Designing a Miniprotein Binder for Fish Protein S100

The target is protein S100 from teleost fish: VTIIMSDMQKAIALVIETFRKYSGREGDPTTLTKAELKELLQNELGELVGKAPDKAAVDRIFSDLDSNQDNLVDFAEFGRMFICLTTMCHEFFNTKK

The starting binder is: SKKALKDAFKDVYKVIDKYEKSTSDPEVKKDLKKAKKALKKAEKKVMKGGASGLVKSLVDIMRLLKKAMGDSEDYDEAAKDLILIALLVFLPN

Predicted complex (target, then binder):
């Protein structure tokens, strides 16, 4: 019997898988370093944050990540950021219909 | 950092002010004035370290800017700056 995942279940799995893809690179797979978070943002959300790659806003994001290298990011912290970004993008996508 | 946040807010004000100078429509000017007032309130809260209700405030501002600016390049720029503000506030420390 094939288990059919809903689109929502697939989305949850993809978010978890994406976090693990970057957190599994160094040591503890349950947290991201700031360097791993930076790589995640660049590779997975680059179009959101990098539409104008020379834009000062993009430089500010990466500067903030570089300046706070000591703190580890657990999945709950990542999830909070993700939901805030998703809410903003949802509103922006509404305006483009 | 607080510098980056100030710069991101400044970028939104800059787009609003530029668009406001380019229109004579009183309803557009009214909506832009509402947006600036809401943006100033959000900035004040963020600079004090507050984040409560910020996403709702930024969404409300985006809606006002869409109403005023339509589907324009200026609206797209301002909306992306609002998304950046949200990212900067909620970026894990």
């Amino acid at each position: 019997v094939t288990i059919i995942m809903s689109d929502m279940q697939k989305a949850i799995a993809l978010v978890i898988e994406t976090f693990r893809k970057y957190s599994g690179r160094e040591g503890d797979p349950t947290t991201l370093t700031k360097a791993e978070l930076k790589e995640l943002l660049q590779n997975e959300l680059g179009e959101l944050v990098g539409k104008a790659p020379d834009k000062a806003a993009v430089d500010r994001i990466f500067s903030d990540l570089d300046s706070n290298q000591d703190n580890l990011v657990d999945f709950a912290e990542f999830g909070r950021m993700f939901i805030c970004l998703t809410t903003m993008c949802h509103e922006f996508f509404n305006t483009k219909k | 950092s607080k510098k980056a946040l100030k710069d991101a807010f400044k970028d939104v004000y800059k787009v609003i002010d530029k668009y406001e100078k380019s229109t004579s429509d009183p309803e557009v000017k009214k909506d832009l004035k509402k947006a600036k007032k809401a943006l100033k309130k959000a900035e004040k809260k963020v600079m004090k370290g507050g984040a409560s209700g910020l996403v709702k405030s930024l969404v409300d501002i985006m809606r006002l800017l869409k109403k005023a600016m339509g589907d324009s390049e200026d609206y797209d720029e301002a909306a992306k700056d609002l998304i950046l503000i949200a990212l900067l506030v909620f970026l894990p420390n």

All structures here are computed, and each gain or loss in binding reflects a model's assessment of the interface rather than a measurement.

In the starting binder, D81 forms a salt bridge with target K55, L87 rests against target M81 and L85, and L91 touches target L65. Is the D81R/L87A/L91Y candidate worth pursuing for binding? Yes, it is predicted to bind far better, and it becomes the parent for further changes. The binder shifts position. Y91 hydrogen-bonds to the backbone of target K34 and D66 and also packs against L37, K38 and L65, while A87 keeps target L85 and R81 only grazes the surface. The tyrosine looks important, but the three changes share the credit.

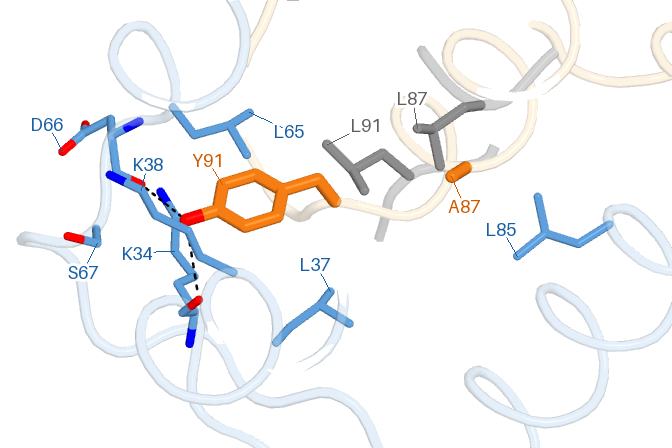
L91Y and L87A near target K34, D66 and L85, with old side chains gray, new ones orange and target residues blue. Each close-up shows one of several predicted models, with close polar atoms joined by dashes; the description keeps to bonds found in a majority of the models.

Y91K replaces that hydrogen-bonding ring, in the binder's tail, with lysine. Which is predicted to bind more tightly, candidate or parent? The parent, by a wide margin. The model cannot place the candidate reliably. A flexible positive side chain probably suits neither the target's leucines nor its K34 and K38.

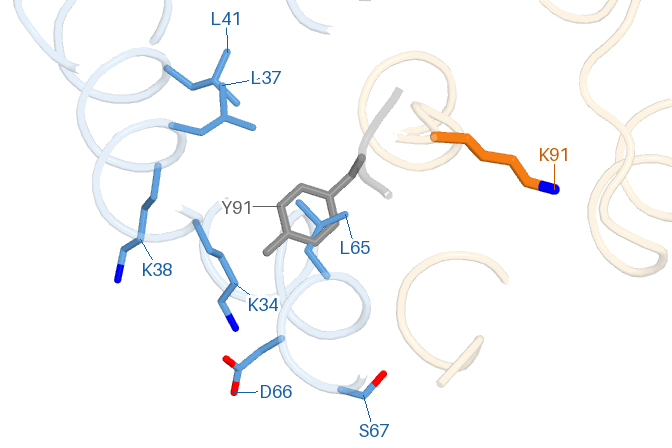
Y91K beside target K34, L37, K38 and L65.

A86, in the binder's fourth helix, just brushes target L85 and M88. Up, down or flat: predicted binding after A86W? Sharply down. No dependable binding arrangement emerges, perhaps because tryptophan needs more room than lies between the helices.

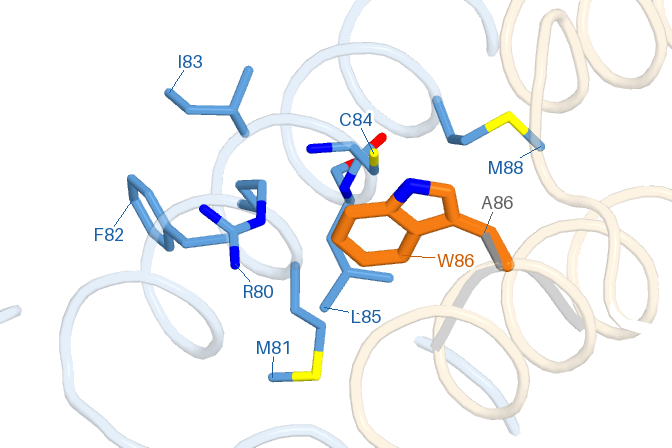
A86W laid onto the parent's pose, near target C84, L85 and M88.

Binder K80 lies against target V49 and F92, L88 against target L65, and Y91 reaches the target backbone. Does K80G/L88G/Y91F merit pursuit? No, its predicted binding is far weaker. The glycines hardly touch the target, and F91 meets target L37, V73 and M81 without the hydrogen bonds. Lost packing, a floppier helix and the missing hydroxyl could all contribute.

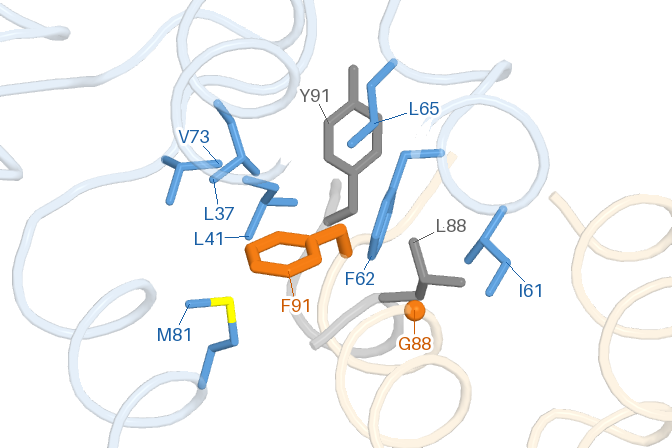
Y91F and L88G among target L37, L65, V73 and M81.

L88Q changes only the binder leucine that covers target L65. Does the model favor the candidate or the parent? The parent, strongly. The candidate's placement is uncertain, which suggests that a polar amide is a poor substitute in this leucine-to-leucine contact.

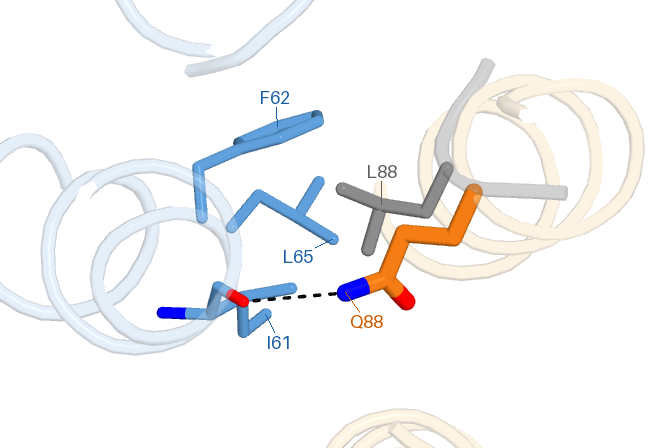
L88Q near target I61, F62 and L65.

Binder E77, also in the fourth helix, has no consistent contact with the target. Does predicted binding rise, fall or hold after E77Q? It holds, and the parent stays. Q77 leans on target D54, but neither that contact nor removing the negative charge appears to be enough to help.

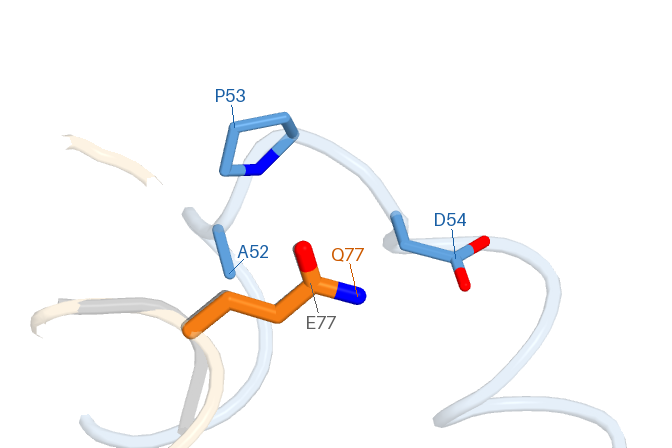
E77Q beside target A52, P53 and D54.

Binder M62, in the third helix, touches target E91 and F92, while A79 meets target F92 and A87 meets target L85. Is M62Y/A79W/A87Q worth taking further? No, it is expected to bind much worse, and it finds no reliable position. Larger rings may crowd target F92, or glutamine may sit badly by L85; this candidate cannot separate them.

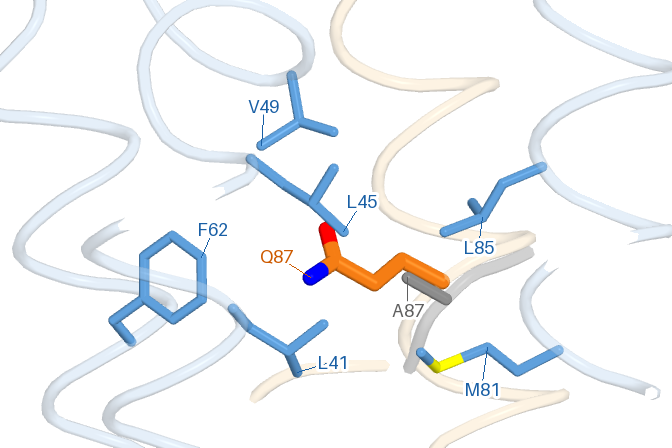
A87Q laid onto the parent's pose, near target L41, F62 and L85.

Binder F90 spreads across target E77, R80, M81 and C84, next to the hydrogen-bonding Y91, while the binder's own E77 has no steady partner. Which has the tighter predicted binding, E77I/F90L/Y91F or the parent? The parent, by far. The candidate does not dock convincingly. Losing both the ring at 90 and the hydroxyl at 91 is a plausible cause, though no change is isolated.

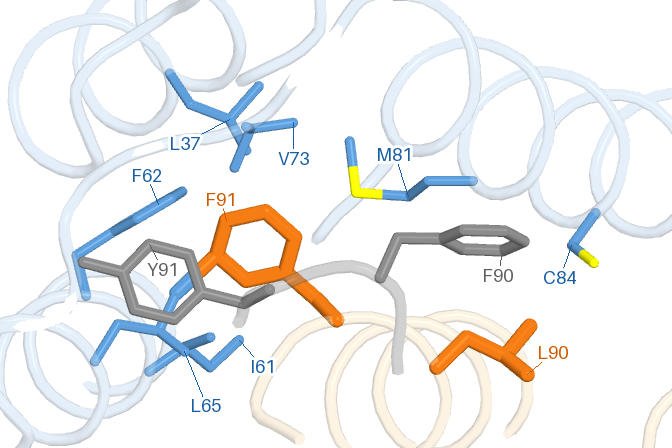
Y91F and F90L near target L37, M81 and C84.

Binder R81 skims the target around D54, V58 and I61. Up, down or flat in the model after R81Y? About flat, so arginine stays. Y81 packs against target I61, while binder D76 and K80 lose contact with target F92. The gain and losses may cancel.

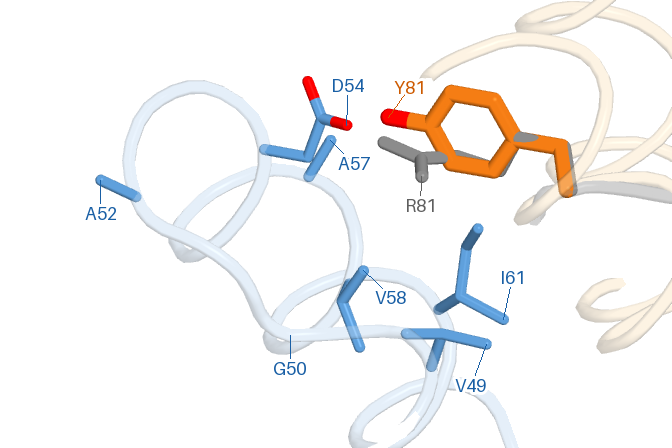
R81Y near target D54, V58 and I61.

Binder I83 nestles against target M88, C89 and F92, L82 grazes target M88, and E77 makes no regular contact. Is E77V/L82M/I83L a promising candidate? No, predicted binding is far worse, with no trustworthy complex. I83 is the most engaged of the three, so its shape may matter, but it is not changed alone.

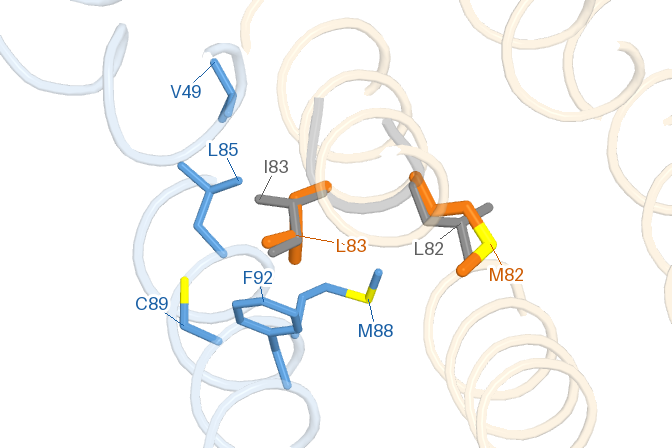
I83L and L82M laid onto the parent's pose, near target M88, C89 and F92.

E77I by itself puts a branched hydrocarbon in place of the binder's unengaged glutamate. Which should bind more tightly, candidate or parent? The candidate is predicted to, and it becomes the new parent. I77 only brushes target D54, but binder K80 now reaches target L48 and binder L84 reaches target F62. Glutamine also gave that L84 contact without a benefit, so the contacts do not fully explain the gain.

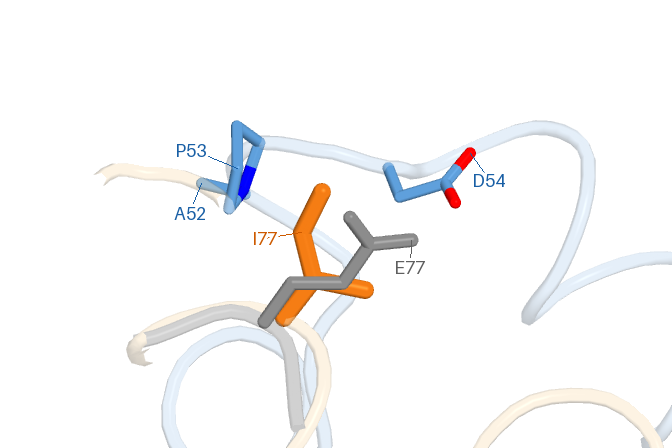
E77I beside target A52, P53 and D54.

Binder S1 lightly touches target D64 and L65, F90 covers target E77, R80, M81 and C84, and Y91 bonds to the target backbone. Where does predicted binding go after S1R/F90E/Y91L? Far down. R1 finds no steady partner, E90 forms a salt bridge with target R80, and L91 packs against target L37, V73 and M81 without hydrogen bonds. The new charge pair apparently cannot offset losing both rings.

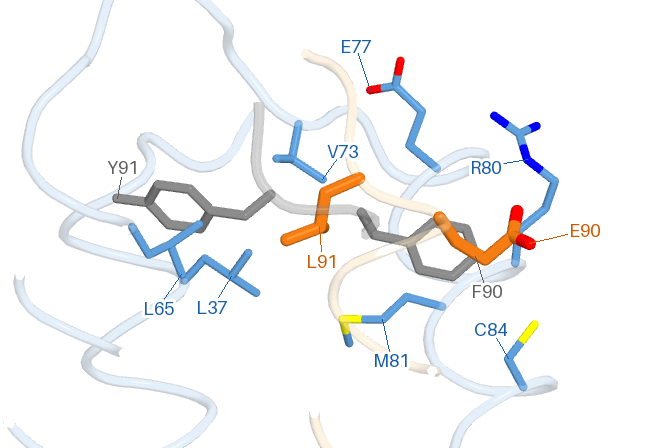
Y91L and F90E near target L37, R80, M81 and C84.

Binder K80 now lies along target L48, V49 and F92. Is K80R worth pursuing? Yes, it is predicted to bind better, and it is carried forward as the parent. R80 hydrogen-bonds to the backbone of target L48 and packs against V49, K51 and F92. Arginine's longer reach and broad hydrogen-bonding tip probably outweigh the nearby positive charges of target K51 and K96.

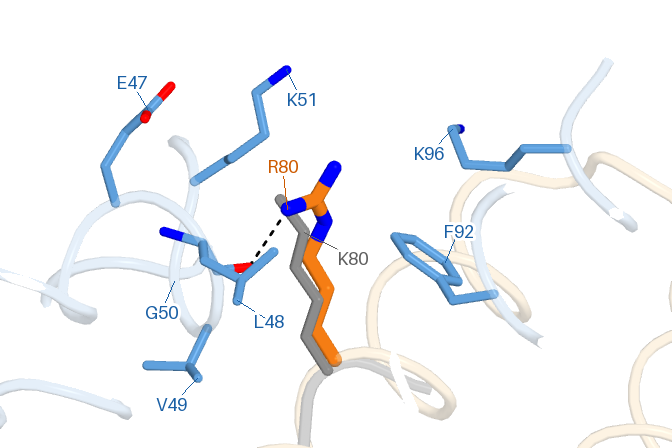
K80R among target L48, V49, K51, F92 and K96.

Y91L alone replaces the tyrosine that touches target L37, K38 and L65 and bonds to the backbone of K34 and D66. Does the candidate or the parent bind more tightly in the model? The parent does. L91 packs against target L37, L41 and L65 but makes no hydrogen bonds. Nonpolar contact seems to do only part of tyrosine's job, although the drop is smaller than with lysine.

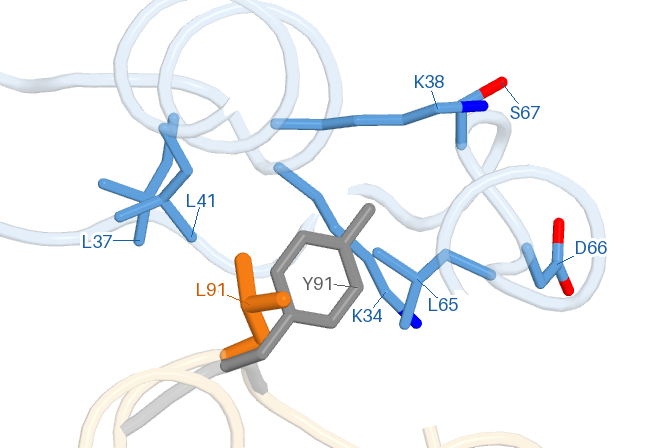
Y91L beside target K34, L37, L41, L65 and D66.

D7, in the binder's first helix, sits close to the like-charged target D64. Up, down or flat: predicted binding after D7S? Flat, and the parent is kept. S7 grazes target I61 and D64, and the result suggests that the repulsion costs little.

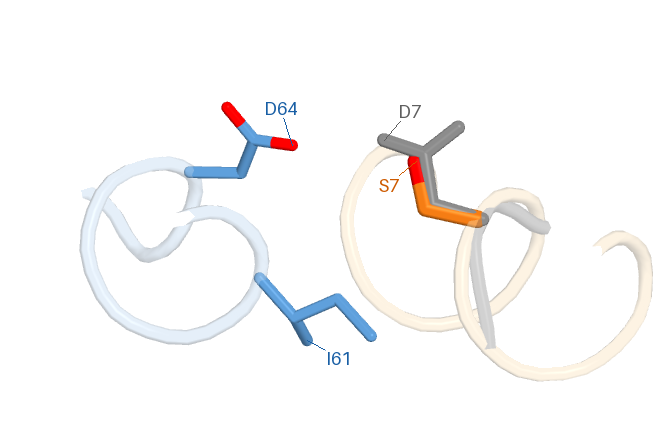
D7S near target I61 and D64.

D7R instead reverses the charge facing target D64. Is it worth pursuing? Not for binding, which is predicted to stay about the same. R7 forms a salt bridge with target D64 and touches I61, but it also approaches the positive target R60. With serine equally neutral, this position seems to matter little.

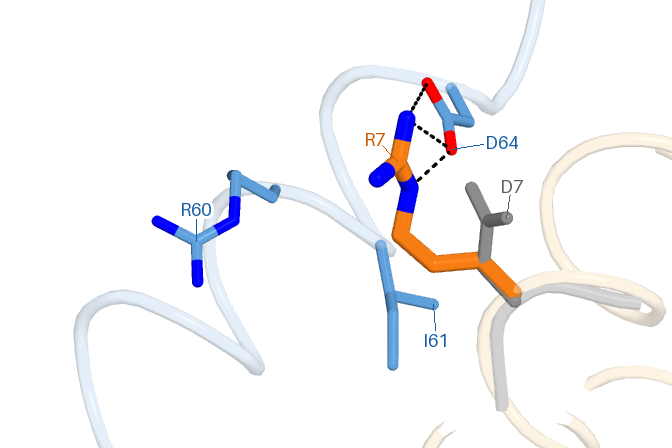
D7R near target R60, I61 and D64.

Binder A87 tucks against target L85. Which is expected to bind more tightly, A87Y or the parent? The parent, by a large margin. Y87 adds contacts with target L41 and F62, but binder K3, A4 and I83 lose theirs with target D64, L65 and C89, respectively. The bulky ring probably props the binder away from its seat.

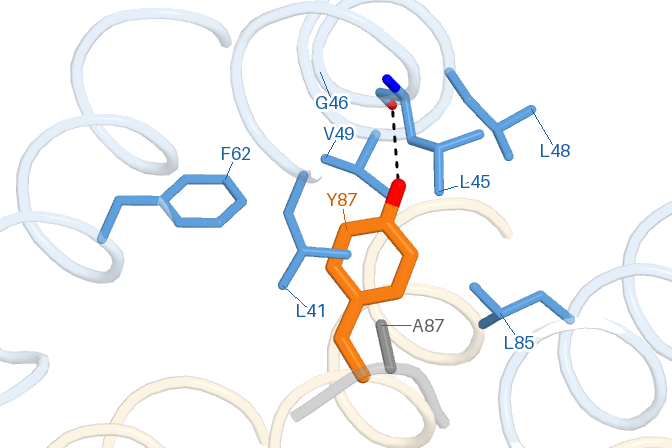
A87Y among target L41, F62 and L85.

The best design carries E77I/K80R/D81R/L87A/L91Y, has a confidently modelled interface, and is predicted to bind far better than the start: SKKALKDAFKDVYKVIDKYEKSTSDPEVKKDLKKAKKALKKAEKKVMKGGASGLVKSLVDIMRLLKKAMGDSEDYDIAARRLILIAALVFYPN

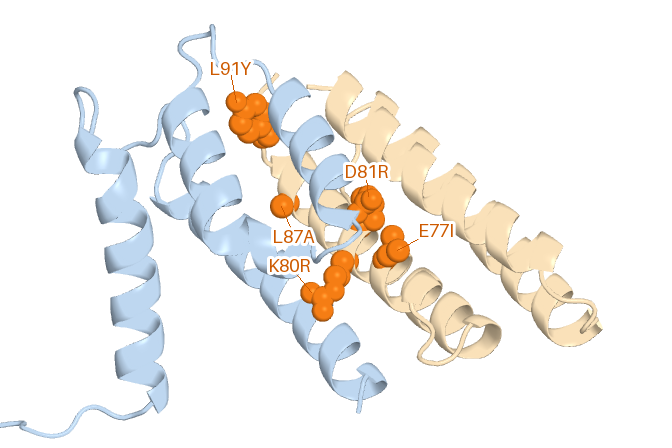
The final complex, with the target pale blue, the binder pale orange and the side chains that differ from the start as orange spheres.

For this target, the predictions favor a nonpolar helical face with hydrogen bonds at its edges. Binder position 91 does best with tyrosine, which covers target L37 and L65 while bonding to the backbone of K34 and D66. Arginine at 80 reaches the backbone of target L48, leucine at 88 covers target L65, and isoleucine is preferred at 77 for less clear reasons. Binder M62, A79 and I83 around target F92, and F90 over target M81 and C84, look worth keeping, though they are changed only in combinations.

The predictions also favor alanine at binder positions 86 and 87, where the target's L85 lies close. They argue against large rings at those positions, glutamine at 88, and lysine or leucine at 91. The changes tried singly at 7 and 81 make little difference, and an added contact or salt bridge does not by itself improve predicted binding.